The target was a Tail Collar domain protein from Eubacteriales, possibly a single domain of a longer chain. The site lay along an exposed strand and its neighbouring loops, and the binder was a miniprotein of 66 residues.

Target sequence: METMLGEIELFPFTFVPRGWLLCNGQLLSIAQNQALYSLLRNSYGGDGRTTFALPNLLGTEPIPNTKFYIAIQGFYPTQG

Starting binder sequence: RENVIRYTLPRNSKEGREALEKLVEEARKDPDKFASPYFPGIKVRKYEIEVSEEGDFIILRIRLFP

Computed backbone of the complex, before any changes:
Amino acid sequence: METMLGEIELFPFTFVPRGWLLCNGQLLSIAQNQALYSLLRNSYGGDGRTTFALPNLLGTEPIPNTKFYIAIQGFYPTQG
Amino acid sequence: RENVIRYTLPRNSKEGREALEKLVEEARKDPDKFASPYFPGIKVRKYEIEVSEEGDFIILRIRLFP
Repeated sequence: METMLGEIELFPFTFVPRGWLLCNGQLLSIAQNQALYSLLRNSYGGDGRTTFALPNLLGTEPIPNTKFYIAIQGFYPTQG
Repeated sequence: RENVIRYTLPRNSKEGREALEKLVEEARKDPDKFASPYFPGIKVRKYEIEVSEEGDFIILRIRLFP
């Protein structure tokens, strides 16, 4: 129902939903994505000073014609 | 914090149903191994699996709690 920041979703769509990015290992600016960086840090790559990487889940999809996306907007997850 | 993976699978698809069953089995069998590609280094203490249907899709939500 509500999107959680950093949530990973497999979508069968041919378009990128608003507020999501493809999990292809791309680098993002820490300055422009501070909340997401606080969750991911540089666990997937990046220099951890100006950039960090998204997960790279290409080729791991469980069914054809789907891709994994990560939410770059949404509710900040609570500490568990 | 909770870590969520959601799969939107085709509802009337043998591939979708088989993927659902396999994903659920993998998550139940070894949650740490299942979670590793999505959340490196996670140690799963508790998991929750929810299946619902929305339109032409089956939604599988797996919540992983360290």

The structures and the effects on binding were all computed rather than measured, and the predictions may be mistaken.

In the starting model, the binder's first strand paired with the target strand running from Glu7 to Phe11, making backbone hydrogen bonds to target Ile8 and Leu10. The binder's first helix lay against the target loop from Pro62 to Pro64, while its second helix and the following loop reached target Ile8, Tyr44, Leu57 and Phe68. Each variant was compared with the parent sequence, meaning the best design up to that point.

The first variant combined R1S and V4T. Binder Arg1 had rested on target Leu39 and Pro77, while Val4, in the first strand, had packed against target Met4 and Glu7 and hydrogen-bonded through its backbone to Ile8. The pair was predicted to diminish binding and was dropped. No reliable pose emerged, so the new contacts could not be read. Both mutations gave up nonpolar surface, which may have loosened this end of the strand, but their effects could not be separated.

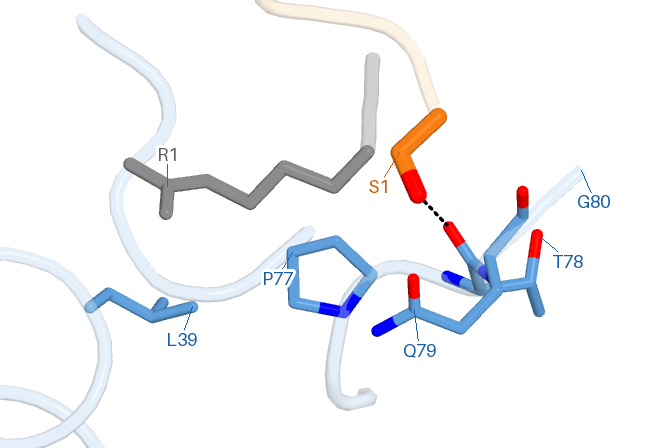
R1S near target Leu39, Pro77 and Gln79, with the old side chain in gray, the new one in orange and the target's residues in blue. These views use one predicted model apiece and draw its polar contacts as dashes; the description keeps to bonds found in a majority of the models.

Y7M replaced a tyrosine in the binder's first strand that had sat against target Leu10, Pro62 and Phe68. Predicted binding diminished sharply, and the tyrosine stayed. The model could not place this variant with confidence. Methionine is hydrophobic too, but a flexible chain probably could not stand in for a flat, rigid ring among these three nonpolar residues.

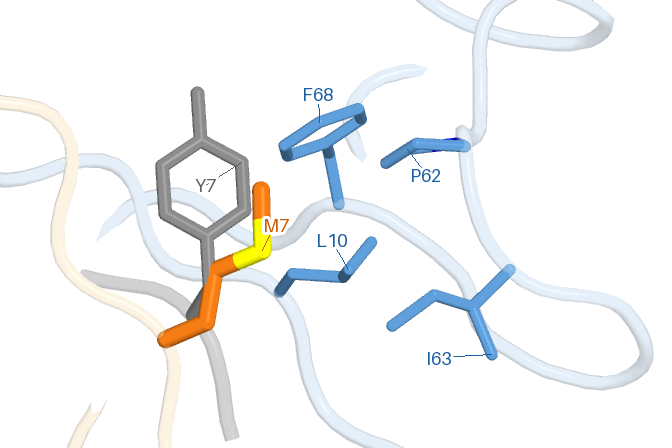
Y7M beside target Leu10, Pro62, Ile63 and Phe68.

The next variant paired N3H with Y7F. Binder Asn3 had only grazed target Met4, and Tyr7 had occupied the patch formed by Leu10, Pro62 and Phe68. Together the mutations were predicted to boost binding, and both entered the parent sequence. His3 still barely reached Met4, and Phe7 kept the tyrosine's partners. Binder Ile5 gained contact with target Ile8, while binder Tyr38 lost it. A ring without a hydroxyl plausibly suited this greasy patch, although a contribution from His3 could not be excluded.

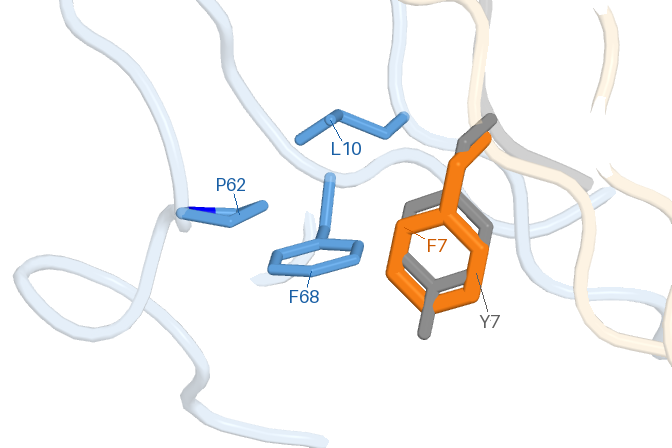
Y7F with target Leu10, Pro62 and Phe68.

R6Q altered the middle of the paired strand, where binder Arg6 had formed a salt bridge with target Glu9 and backbone hydrogen bonds with Ile8 and Leu10. The mutation was predicted to boost binding and was carried forward. Gln6 preserved the backbone bonds and hydrogen-bonded to Glu9, and Arg61, on the binder's third strand, gained a salt bridge with target Glu7. Giving up an ion pair might look costly, but the shorter, neutral side chain may have let Arg61 approach the acidic patch without a competing positive charge.

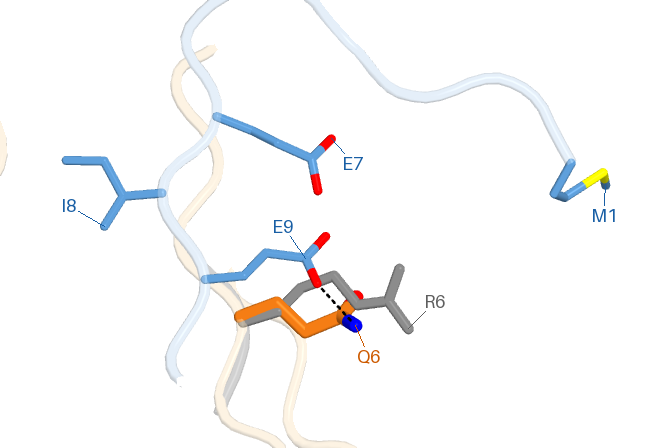
R6Q alongside target Glu7, Ile8 and Glu9.

E15R and F39Q were then tried together. Glu15, in the binder's first helix, had been only just in touch with target Ile63, whereas Phe39, in the loop after the second helix, had packed on target Ile8. This variant was predicted to diminish binding greatly and was discarded. It gave no dependable pose. Putting a polar amide against an isoleucine seemed the likelier cause, though the charge reversal at position 15 could also have mattered.

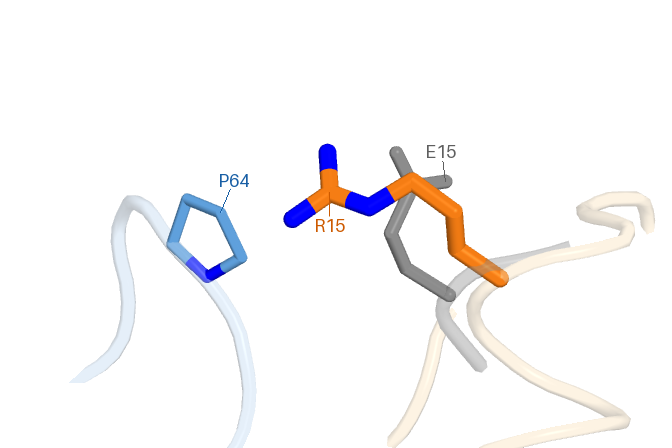
E15R near target Pro64, with the variant laid onto the earlier design's pose.

F39G, on its own, removed the binder ring that had covered target Ile8. Here the prediction was for greatly diminished binding, and the parent sequence stood. Again the binder had no convincing placement. Glycine would leave Ile8 less covered and make the loop more flexible, and either could have unsettled neighbouring Tyr38 and Pro40, which also met the target.

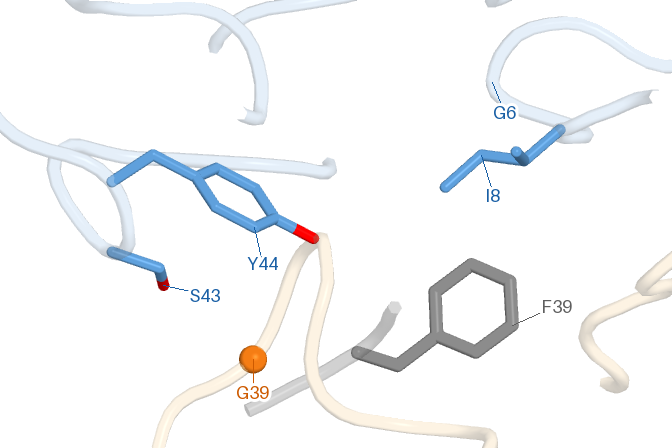
F39G near target Ile8, Ser43 and Tyr44, with the variant superimposed on the earlier design's pose.

T8N fell toward the far end of the paired strand. Binder Thr8 had touched target Pro12 and bonded to the backbone of Leu10 through both its main chain and its side chain. A boost in binding was predicted, and Asn8 joined the parent sequence. It retained the bonds to Leu10, gave up the Pro12 contact and added a hydrogen bond to target Glu9. The amide apparently had the reach to serve both the target's backbone and its carboxylate, which may have outweighed the lost packing.

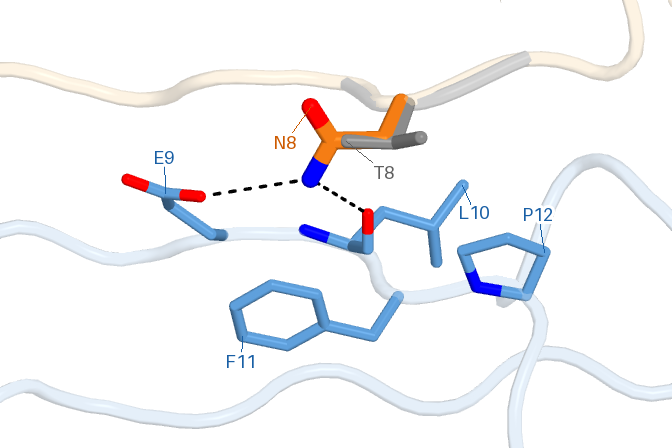
T8N next to target Glu9, Leu10, Phe11 and Pro12.

Another variant carried E21K in the binder's first helix and K46D in its second strand, neither position having had any lasting contact with the target. Binding was predicted to be essentially unchanged, and the mutations were not kept. The new residues also stayed clear of the interface, which probably explained why this pair of charge reversals mattered so little.

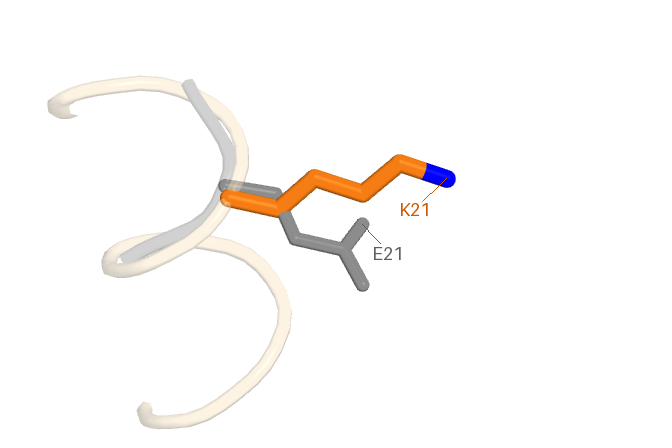
E21K, with no target residue close enough to be drawn.

V4Y put a large aromatic residue where binder Val4 had lain against target Met4 and Glu7, its backbone bonded to Ile8. The mutation was predicted to diminish binding severely, so valine remained. Tyr4 made the same set of contacts, but binder Glu2 lost target Met4 and binder Ile5 lost target Phe68. The extra bulk may have shifted the neighbouring residues off the surface. With the earlier threonine variant, this suggested a preference for a compact, nonpolar side chain.

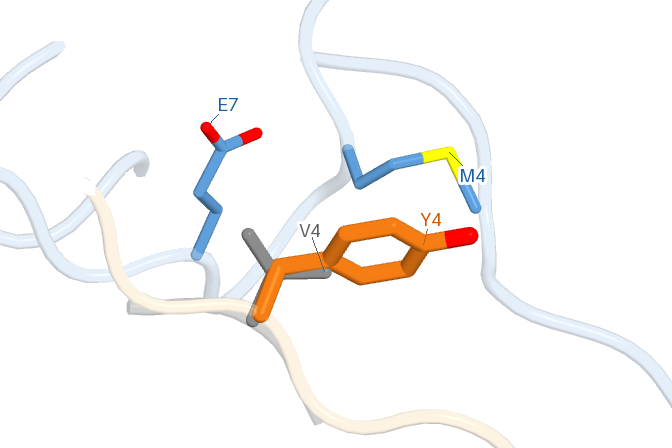
V4Y against target Met4 and Glu7.

R1H was combined with P37T. Binder Arg1 had packed on target Leu39 and Pro77 and, in the current model, hydrogen-bonded to the Leu39 backbone; Pro37, in the second helix, had merely brushed target Leu57. The combination was predicted to boost binding and became the new parent sequence. His1 kept the packing without the hydrogen bond, and Thr37 remained at the margin of Leu57. The contacts did not explain the gain. A compact ring may have suited the terminus, or threonine may have eased the local backbone, but neither was tested alone.

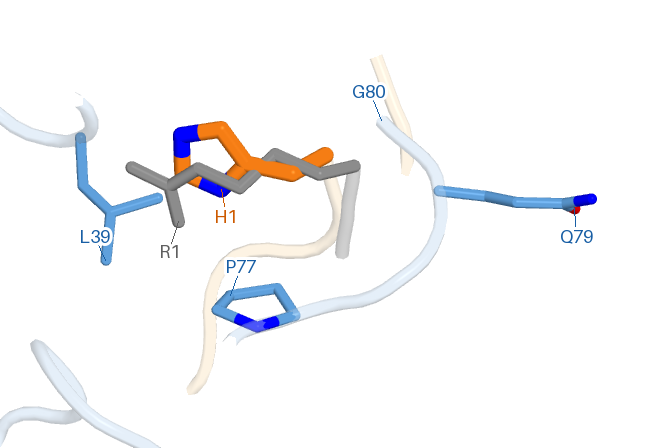
R1H near target Leu39, Pro77 and Gln79.

F39M offered a flexible hydrophobic chain in place of the binder ring on target Ile8. It was predicted to diminish binding substantially and was set aside. Met39 still reached Ile8, but binder Tyr38 lost both its backbone hydrogen bond to target Tyr44 and its packing on Leu57. Binder Arg61 also lost a salt bridge that it had by then formed with target Glu9. Since the glutamine, glycine and methionine variants had all fared badly, the ring's size and rigidity probably helped to hold this whole loop in position.

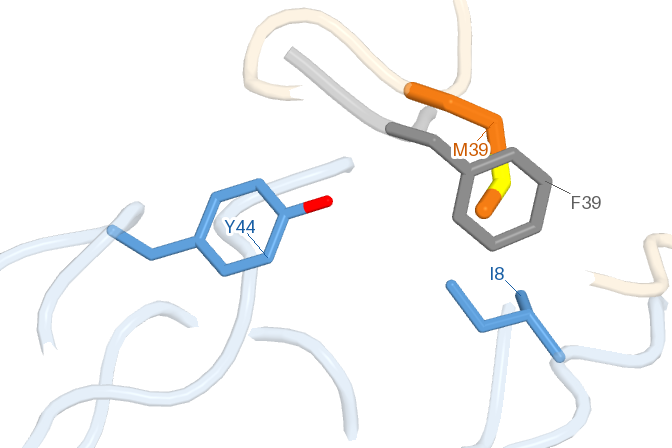
F39M with target Ile8 and Tyr44.

F57Y added a hydroxyl to a ring in the binder's third strand that had leaned on target Pro12. Predicted binding hardly moved, and the parent sequence kept phenylalanine. Tyr57 packed on Pro12 in the same way, so the hydroxyl presumably found room without gaining a useful partner.

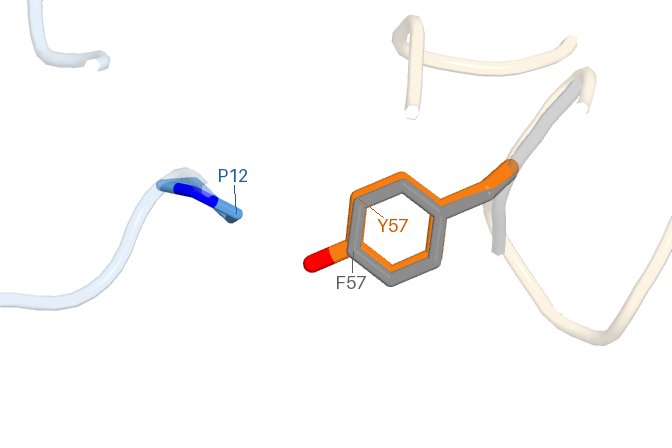
F57Y beside target Pro12.

H1R and Q6R together restored the starting arginines. Binder His1 had been packing on target Leu39 and Pro77, and Gln6 had been hydrogen-bonding to Glu9 from within the paired strand. The double reversion was predicted to diminish binding markedly and was not adopted. Arg1 regained its bond to the Leu39 backbone but lost Pro77, and Arg6 recovered its salt bridge with Glu9. Meanwhile binder Arg61 lost its salt bridges to both Glu7 and Glu9, and Asn8 lost a contact with target Phe11. This fitted the idea that Arg6 competed with Arg61, though position 1 may have shared the blame.

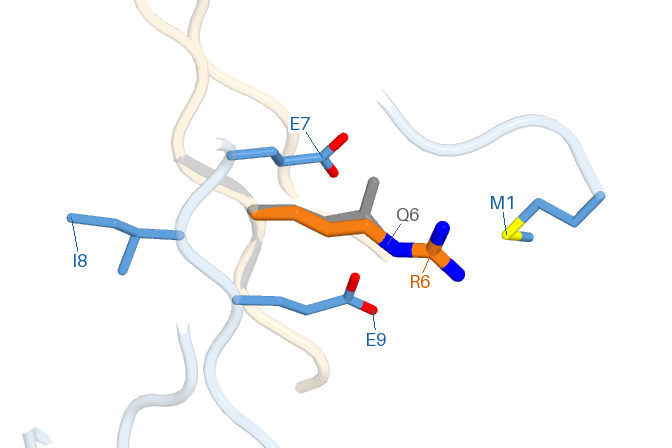
Q6R facing target Glu7, Ile8 and Glu9.

Q6E exchanged the binder amide that had hydrogen-bonded to target Glu9 for a carboxylate of nearly the same shape. The change was predicted to diminish binding, and glutamine was retained. The backbone pairing survived, but Glu6 sat close to the like charges of target Glu7 and Glu9, and binder Arg61 lost its bridge to Glu9. Repulsion was the likely cause. Of the residues tried here, only glutamine seemed able to bond to Glu9 while leaving Arg61 undisturbed.

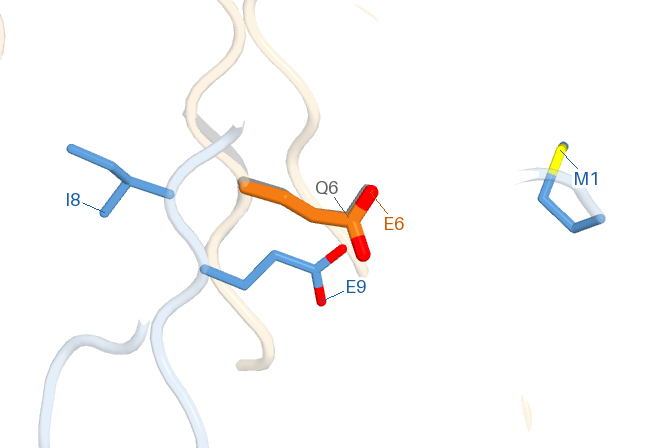
Q6E near target Ile8 and Glu9.

L9K placed a charged residue in the binder's first strand where Leu9 had packed on target Ile63. Binding was predicted to diminish steeply, and leucine stayed. No trustworthy pose was found. A lysine would probably be hard to accommodate beside the nonpolar Pro62 and Ile63, and it might also have disturbed the binder's own packing.

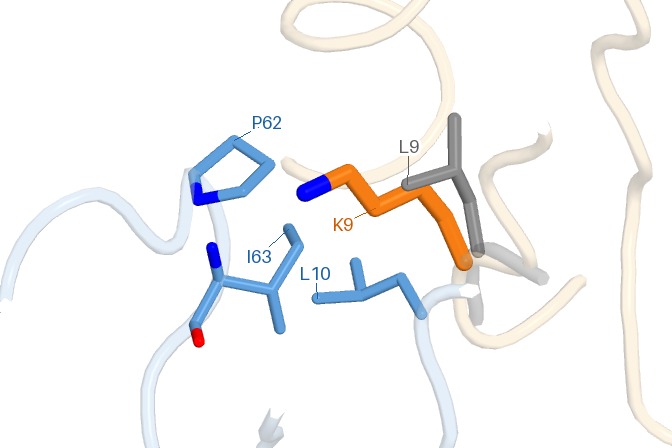
L9K near target Leu10, Pro62 and Ile63, with the variant overlaid on the earlier design's pose.

E2W enlarged a residue near the binder's amino terminus that had touched only target Met4. The prediction showed no appreciable change in binding, so the parent sequence was left alone. Trp2 kept Met4 and spread onto target Phe75, Pro77 and Thr78, while binder Leu9 lost its contact with Ile63. Gains at this edge may have been offset farther along the strand, or may simply have been worth little.

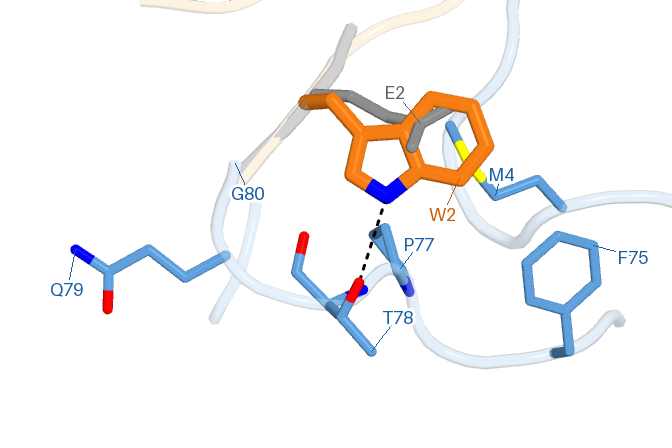
E2W among target Met4, Phe75, Pro77 and Thr78.

F57V shortened the binder side chain that had rested on target Pro12. This left predicted binding about where it had been, and the mutation was not taken up. Val57 made no steady contact with the target, binder Asn8 lost target Phe11, and Leu9 lost Ile63. Taken with the tyrosine result, this suggested that packing on Pro12 contributed little. It also hinted that the trouble with Lys9 had been more than the loss of a contact with Ile63.

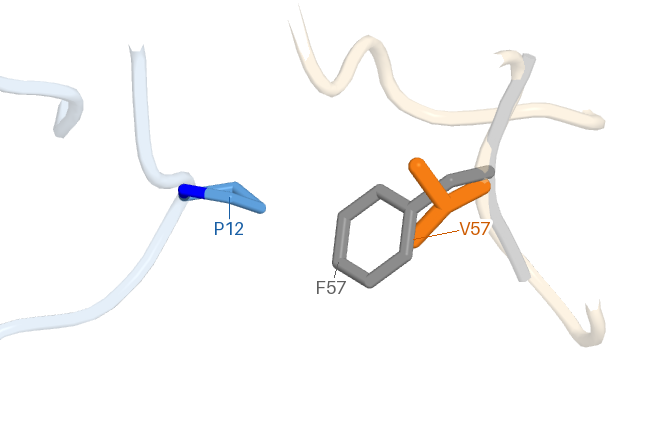
F57V next to target Pro12.

The best design overall was therefore the one reached with R1H and P37T, which also carried N3H, R6Q, Y7F and T8N. It was predicted to bind far better than the starting design, and its interface was modelled with confidence.

Final binder sequence: HEHVIQFNLPRNSKEGREALEKLVEEARKDPDKFASTYFPGIKVRKYEIEVSEEGDFIILRIRLFP

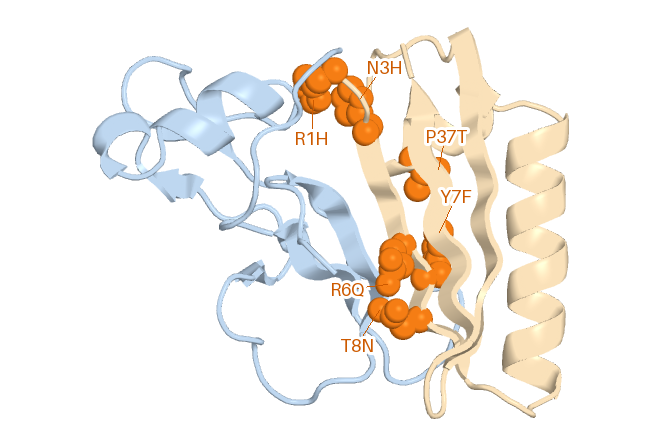
The whole final complex, with the target in pale blue, the binder in pale orange and the side chains that differ from the start as orange spheres.

Overall, the predictions favored a binder strand paired with the backbone of target Ile8 and Leu10, supported by well-fitted hydrophobic side chains. These were a compact valine at binder position 4 against target Met4, an aromatic ring at 7 against Leu10, Pro62 and Phe68, leucine at 9 beside Ile63, and phenylalanine at 39 over Ile8. At the target's acidic Glu7 and Glu9, they favored neutral amides at binder positions 6 and 8, with Arg61 supplying the positive charge from another strand. Histidine at 1 and 3 and threonine at 37 came with improved variants, but were never isolated.

The changes to avoid, on these predictions, were bulk at position 4, loss of the ring at 7 or 39, lysine at 9, and an acid or probably an arginine at 6. Positions 2, 21, 46 and 57 tolerated the substitutions tried, without any predicted gain in binding.